A tryptophan, flanked by an arginine and lying near a tyrosine and a lysine, marks the binding site on this ENTH domain-containing protein from Pentapetalae. The binder is a 71-residue miniprotein that meets the site with two helices. All structures and binding effects described here are computed, and none has been measured.

Target sequence: MAEIAQATKKFSECSIAMNVLWTRLKEIDKNWRYVYKALVVLEYLVAHGSERAVDDIVEHTYHISSLTKFEYVEPNGKDVGINVRKKAEHIVSLLNDKDRIQEVRDKASANRENQDLHP

Starting binder: SEEDNLEILIEILEELLEDLAELKEKIEEELKKRKGGGGDEEEELFALLDFVMGASAVAKEEKKELEEEAQ

The predicted pose of the binder on its target:
């Protein structure tokens, strides 16, 4: 996990990688699966990414906030858009709370060290 | 229902893992083409590979947690 934080710092154009993720959030309707997967990756970056990646996510919270109103119902009548809405709400609540962000990052770091302490 | 929704999320995480595995293979193939060439492009590919592997590990753990919830 520490190498992941370093990998995001070595990624020569963090903004290009982040722009791909932000572009995925613009998908609609049947492509809601792409939106959900992008949200999972963004959530991962809040906990495990570089400080630069986290700062970029915080600066673009409005993209994620727009997804709290995402609507899509499958032809069979199932509201799958709720999955996007709930994930977006969770991430927005996390991004609006700097202490909570630090808690999840501290927990992620502690888990890496814990694995090393249990031979 | 909630159980049906958990199954959909499990399927999406499986799809994400497949996408990441495909990306990992493409990165590894590109690294073989540039073996020993060095430079910024090779370092960027190693960094992207490390990111993909980390994201895969977390997605696997999230999938496992959802599967346990569905029990």
């Amino acid at each position: 996990m520490a190498e992941i934080a370093q990998a995001t710092k070595k990624f020569s154009e963090c903004s290009i990688a982040m722009n791909v993720l932000w572009t995925r959030l613009k998908e609609i309707d049947k492509n809601w699966r792409y939106v959900y997967k992008a949200l999972v990756v963004l959530e991962y970056l809040v906990a495990h990414g570089s400080e630069r990646a986290v700062d970029d996510i915080v600066e673009h919270t409005y993209h994620i906030s727009s997804l709290t109103k995402f609507e899509y119902v499958e032809p069979n009548g199932k509201d799958v858009g709720i999955n996007v809405r709930k994930k977006a709400e969770h991430i927005v609540s996390l991004l609006n709370d700097k202490d909570r962000i630090q808690e999840v990052r501290d927990k992620a770091s502690a888990n890496r060290e814990n694995q090393d302490l249990h031979p | 229902s909630e159980e049906d929704n958990l199954e959909i999320l499990i399927e999406i995480l499986e799809e994400l893992l497949e996408d990441l595995a495909e990306l990992k293979e493409k990165i590894e193939e590109e690294l073989k083409k540039r073996k020993g060439g060095g430079g910024d492009e090779e370092e960027e590919l190693f960094a992207l590979l490390d990111f993909v592997m980390g994201a895969s590990a977390v997605a696997k753990e999230e999938k496992k947690e959802l599967e346990e919830e569905a029990q």

Every replacement is made in the binder, on the current lead, which at first is the starting design.

## Variant 1: E15W, L16I, F51Y, G54K

Binder Glu15 pairs with target Arg33, Leu16 rests on target Lys37 and Val40, Phe51 covers target Val41, Tyr44 and Leu45, and Gly54 grazes that tyrosine. Does replacing them tighten predicted binding? No, it is far weaker. No reliable pose emerges, so contacts cannot show which replacement is responsible.

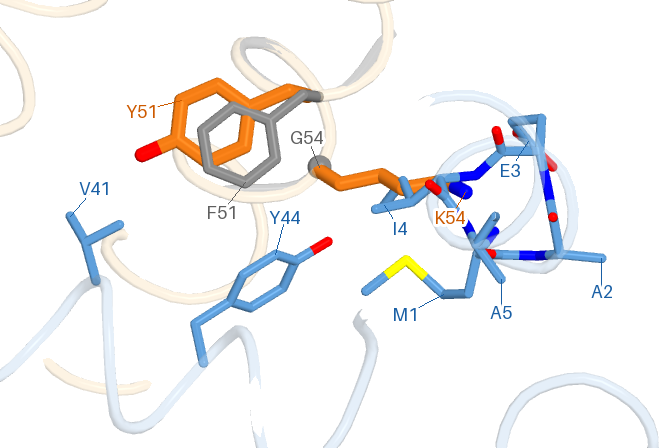
F51Y and G54K overlaid on the lead's pose near target Ile4, Val41 and Tyr44, with old side chains gray, new ones orange and target residues blue. Dashes in these pictures mark polar contacts in a single prediction; the text goes by what most predictions agree on, which may be fewer bonds.

## Variant 2: I12E, A47V, F51Y, A55Y

Binder Ile12 nestles among target Trp32, Arg33, Tyr36 and Lys37, while Ala47 touches target Lys10, and Phe51 and Ala55 share target Tyr44. Do these replacements compromise predicted recognition? Yes, severely. The binder's placement becomes uncertain. Burying a charge at position 12 may be costly, but that change is not isolated.

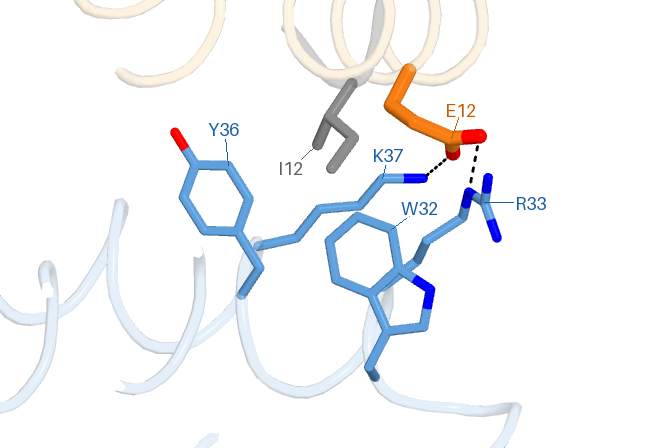
I12E beside target Trp32, Arg33, Tyr36 and Lys37.

## Variant 3: L13M, E15N, D19Y, A55R

Binder Glu15 and Asp19 form salt bridges with target Arg33 and Lys37 respectively, Leu13 brushes target Val40, and Ala55 meets target Tyr44. Is this variant better, worse or equivalent? It is predicted to be worse, with no dependable pose. Removing the acidic partners of a basic patch plausibly contributes.

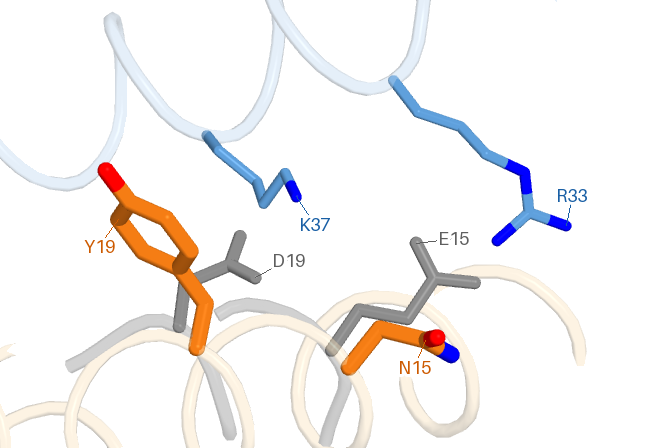
D19Y and E15N overlaid on the lead's pose near target Arg33 and Lys37.

## Variant 4: L9K, E15N, A47V, F51H

Binder Leu9 lies against target Tyr36 and Asn83, while Glu15, Ala47 and Phe51 reach target Arg33, Lys10 and the Tyr44 patch respectively. Is tighter binding expected after these replacements? No, weaker. The docking is unresolved, though making hydrophobic contact residues polar is a possible cause.

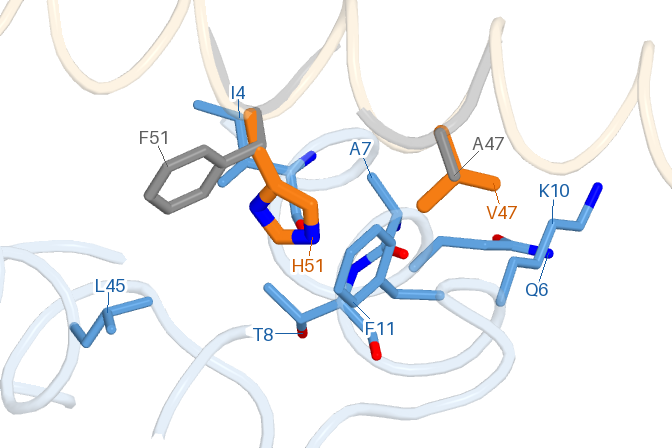
F51H and A47V overlaid on the lead's pose near target Ala7, Lys10 and Leu45.

## Variant 5: L13Y

Leu13, on the binder's first helix, only just reaches target Val40. Does tyrosine here compromise recognition? No, predicted recognition improves greatly, and this becomes the current lead. Binder Tyr13 settles against target Tyr36 and Val40. The gain belongs to this replacement alone, probably because the longer aromatic side chain covers surface that leucine leaves open.

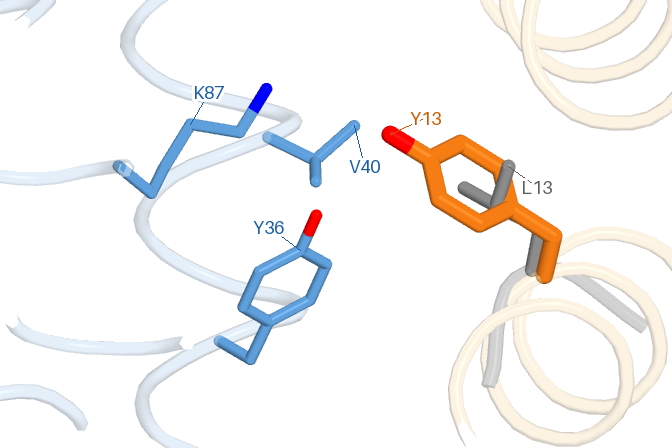
L13Y beside target Tyr36, Val40 and Lys87.

## Variant 6: I8D, I12V, A55L

Binder Ile8 and Ile12 both touch target Trp32, and Ala55 touches target Tyr44. Is the variant a better, worse or equivalent binder? Better, by prediction, so all three replacements carry forward.

Binder Asp8 keeps the tryptophan contact and adds salt bridges to target Arg33 and Lys78, despite lying near target Glu74. Binder Val12 and Leu55 keep their predecessors' partners. The new charge pairing may help, though the credit cannot be divided.

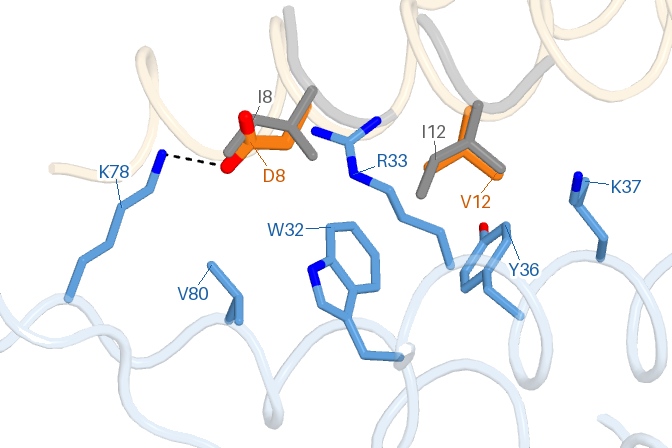
I12V and I8D near target Trp32, Arg33, Lys37 and Lys78.

## Variant 7: G54V

Gly54, on the binder's second helix, skims target Tyr44. Does valine bind more tightly? No, predicted binding is weaker. Binder Val54 does press against the tyrosine, so the contacts alone do not explain the loss. Crowding is possible, as a branched side chain needs room that glycine does not.

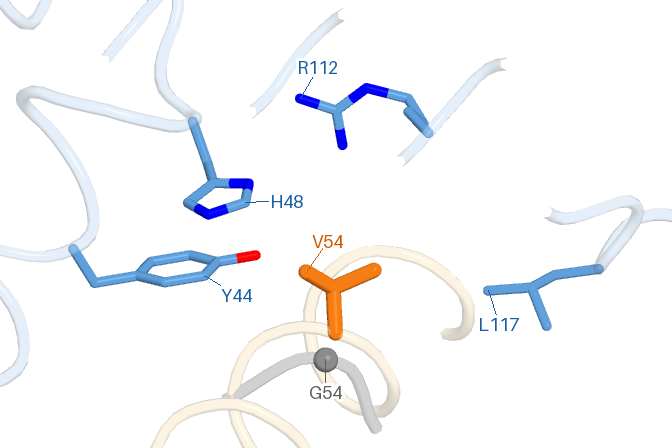
G54V beside target Tyr44, His48 and Arg112.

## Variant 8: D4Q, Y13K, D50E

Binder Asp4 touches target Lys78, Tyr13 covers target Tyr36 and Val40, and Asp50 pairs with target Arg112. Does predicted recognition suffer when they change? Yes. Binder Gln4 moves to target Lys86, Glu50 has no lasting partner, and Lys13 sits near the similarly charged target Lys87. Trading aromatic packing for repulsion is a likely contributor.

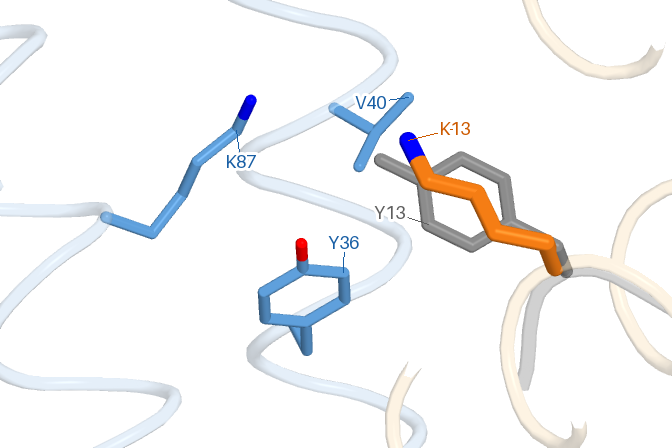
Y13K beside target Tyr36, Val40 and Lys87.

## Variant 9: D8W, E11Q, E44Q, F51Y

Binder Asp8 and Glu11 both pair with target Arg33, Glu44 lies near target Glu13, and Phe51 rests on target Tyr44 and Leu45. Is the variant better, worse or equivalent? Far worse, in the prediction.

The binder shifts. Its Trp8 spreads over target Trp32, Glu74, Lys78 and Val80, and its Tyr51 moves to target Gly49. The added packing apparently cannot offset lost salt bridges and a displaced ring.

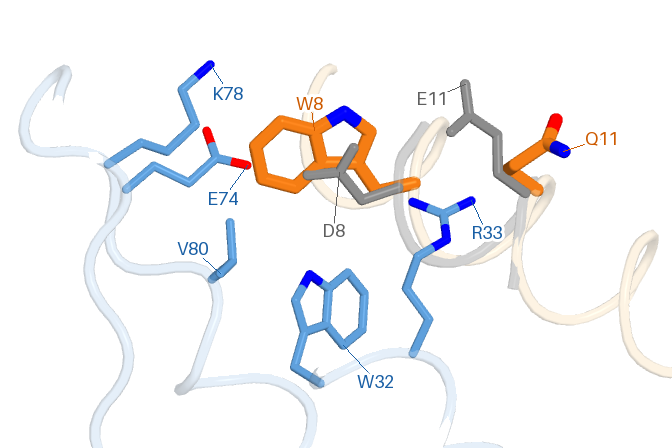
D8W and E11Q near target Trp32, Arg33, Glu74 and Lys78.

## Variant 10: L23R, K26R, I27V, E44Y

Binder Leu23, Lys26 and Ile27 have no lasting target contact, while Glu44 sits close to target Glu13. Does this variant bind more tightly? Yes, it is predicted to, and it becomes the current lead.

None of the new side chains holds the target steadily, although binder Phe51 regains target Val41. Relief of repulsion between the glutamates is plausible, but the other replacements could act through the binder's fold.

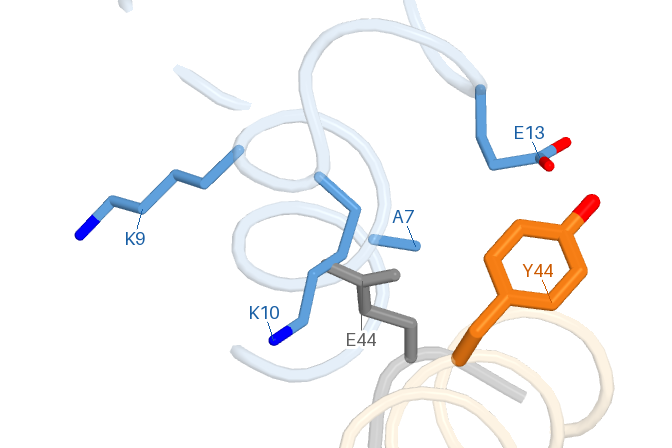
E44Y near target Lys9, Lys10 and Glu13.

## Variant 11: Y44K

The binder's own Tyr44 has no consistent target partner. Does lysine here compromise recognition? No, predicted recognition is essentially unaffected, and the lead stays. Binder Lys44 gains packing and a backbone hydrogen bond with target Lys9, while binder Glu43 loses its hold on target Lys10. These effects may cancel.

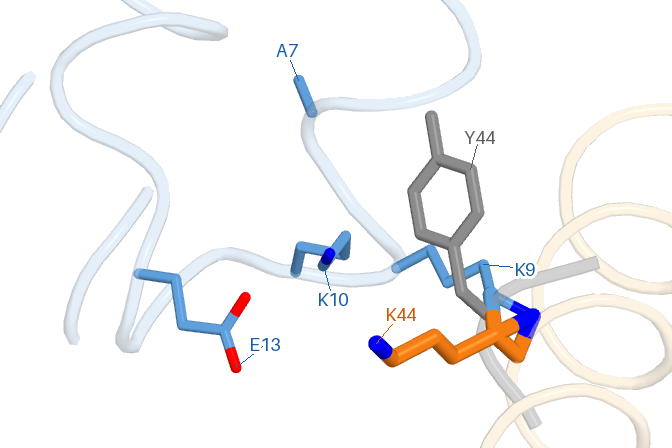
Y44K near target Lys9, Lys10 and Glu13.

## Variant 12: E15D, L16Q, L55V

Binder Glu15 bridges target Arg33 and Lys37, Leu16 lightly touches target Lys37 and Val40, and Leu55 leans on target Tyr44. Is the result better, worse or equivalent? The computed answer is worse.

Binder Gln16 adds a hydrogen bond to the backbone of target Lys37, and Val55 keeps the tyrosine contact. However, neither the shorter Asp15 nor binder Glu11 now pairs with target Arg33, which may outweigh the gain.

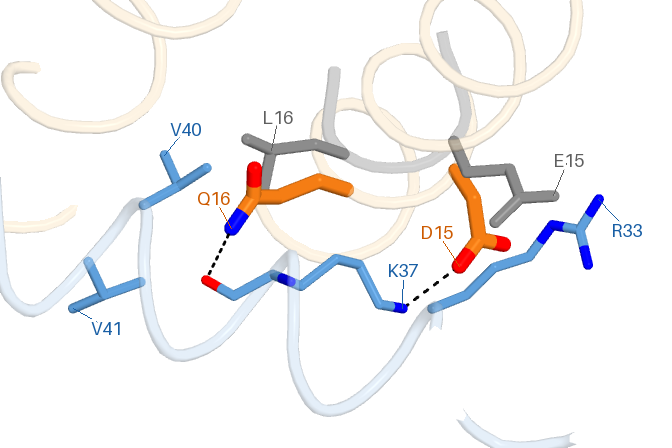
L16Q and E15D near target Arg33, Lys37 and Val40.

## Variant 13: L9A, E15K, E43F

Binder Leu9 contacts target Trp32, Tyr36 and Asn83, Glu15 pairs with target Arg33 and Lys37, and Glu43 pairs with target Lys10. Is predicted binding tighter once they are replaced? No, far weaker, and no trustworthy pose remains. Reversing a charge opposite basic residues is a reasonable suspect, though untested alone.

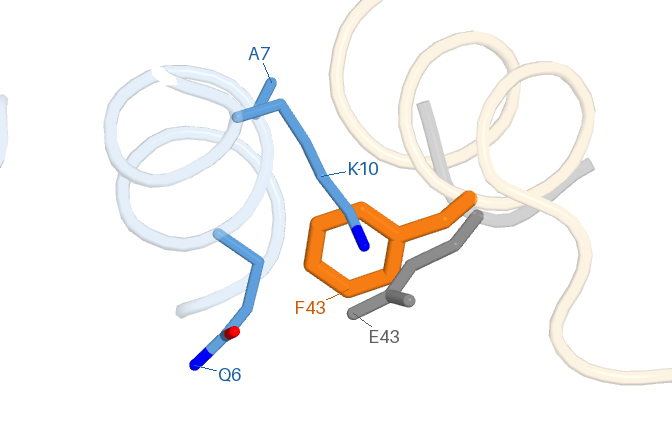
E43F overlaid on the lead's pose near target Gln6, Ala7 and Lys10.

## Variant 14: D8E, Y13T, Y44K, F51Y

Binder Asp8 bridges target Arg33 and Lys78, Tyr13 and Phe51 cover the patches around target Tyr36 and Tyr44, and binder Tyr44 is free. Do the replacements compromise predicted recognition? Yes, greatly.

Binder Glu8 preserves the bridges, but the pose shifts, Thr13 loses steady contact, and Tyr51 lets go of target Ile4 and Val41. Reduced aromatic packing probably matters.

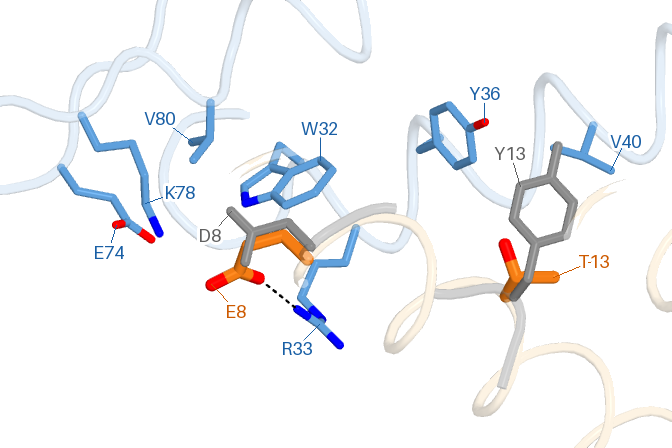
D8E and Y13T near target Arg33, Tyr36, Val40 and Lys78.

## Variant 15: L9A, Y44M, E68R

Binder Leu9 sits against target Trp32, Tyr36 and Asn83, whereas binder Tyr44 and Glu68 lack stable partners. Is the variant better, worse or equivalent? It is predicted to be roughly equivalent, leaving the lead unchanged. Binder Ala9 makes only faint contact, but Val12 picks up target Tyr36, perhaps compensating.

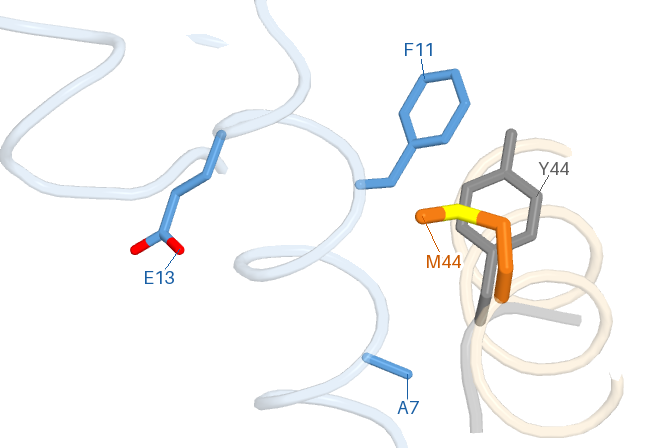
Y44M near target Ala7, Phe11 and Glu13.

## Variant 16: N5D, D19E, Y44F, D50A

Binder Asn5 hydrogen-bonds to the backbone of target Asp79, Asp19 pairs with target Lys37, Asp50 touches target Ile4, and binder Tyr44 is free. Is tighter binding expected? No, it is about as tight, and the lead stays.

Binder Glu19 keeps the salt bridge, Phe44 reaches target Phe11 and Cys14, and Ala50 adds target Ala7. Lost contacts at binder positions 5, 8 and 9 may balance these gains.

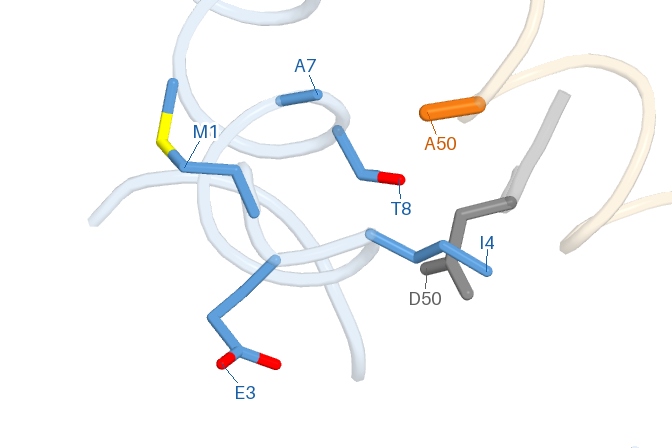
D50A near target Ile4, Ala7 and Thr8.

## What the predictions favor

Variant 10 is the best design overall, predicted to bind far better than the start. It carries I8D, I12V, L13Y, L23R, K26R, I27V, E44Y and A55L.

Final binder: SEEDNLEDLIEVYEELLEDLAERKERVEEELKKRKGGGGDEEEYLFALLDFVMGLSAVAKEEKKELEEEAQ

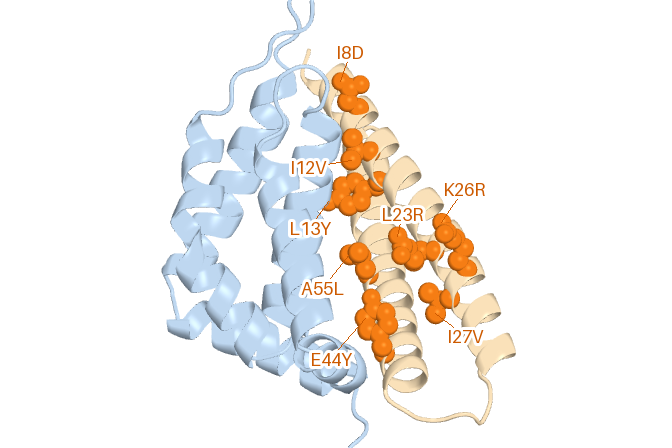
The final complex, with the target pale blue, the binder pale orange and side chains that differ from the start as orange spheres.

On the binder's first helix, the predictions most clearly favor tyrosine at 13, against target Tyr36 and Val40. They also favor a hydrophobic residue at 12 beside target Trp32, and acids at 8, 11, 15 and 19 facing target Arg33, Lys37 and Lys78. Glutamate's reach appears useful at 15.

On the second helix, they favor Phe51, Leu55 and Val58 around target Tyr44, glycine over valine at 54, and no negative charge near target Glu13. Binder position 44 otherwise tolerates varied side chains.

They disfavor losing the ring at 13 or stripping acids from opposite the basic patch. Every variant with a more polar ring at 51 also fares worse, though always alongside other replacements. Extra contacts alone do not ensure tighter predicted binding.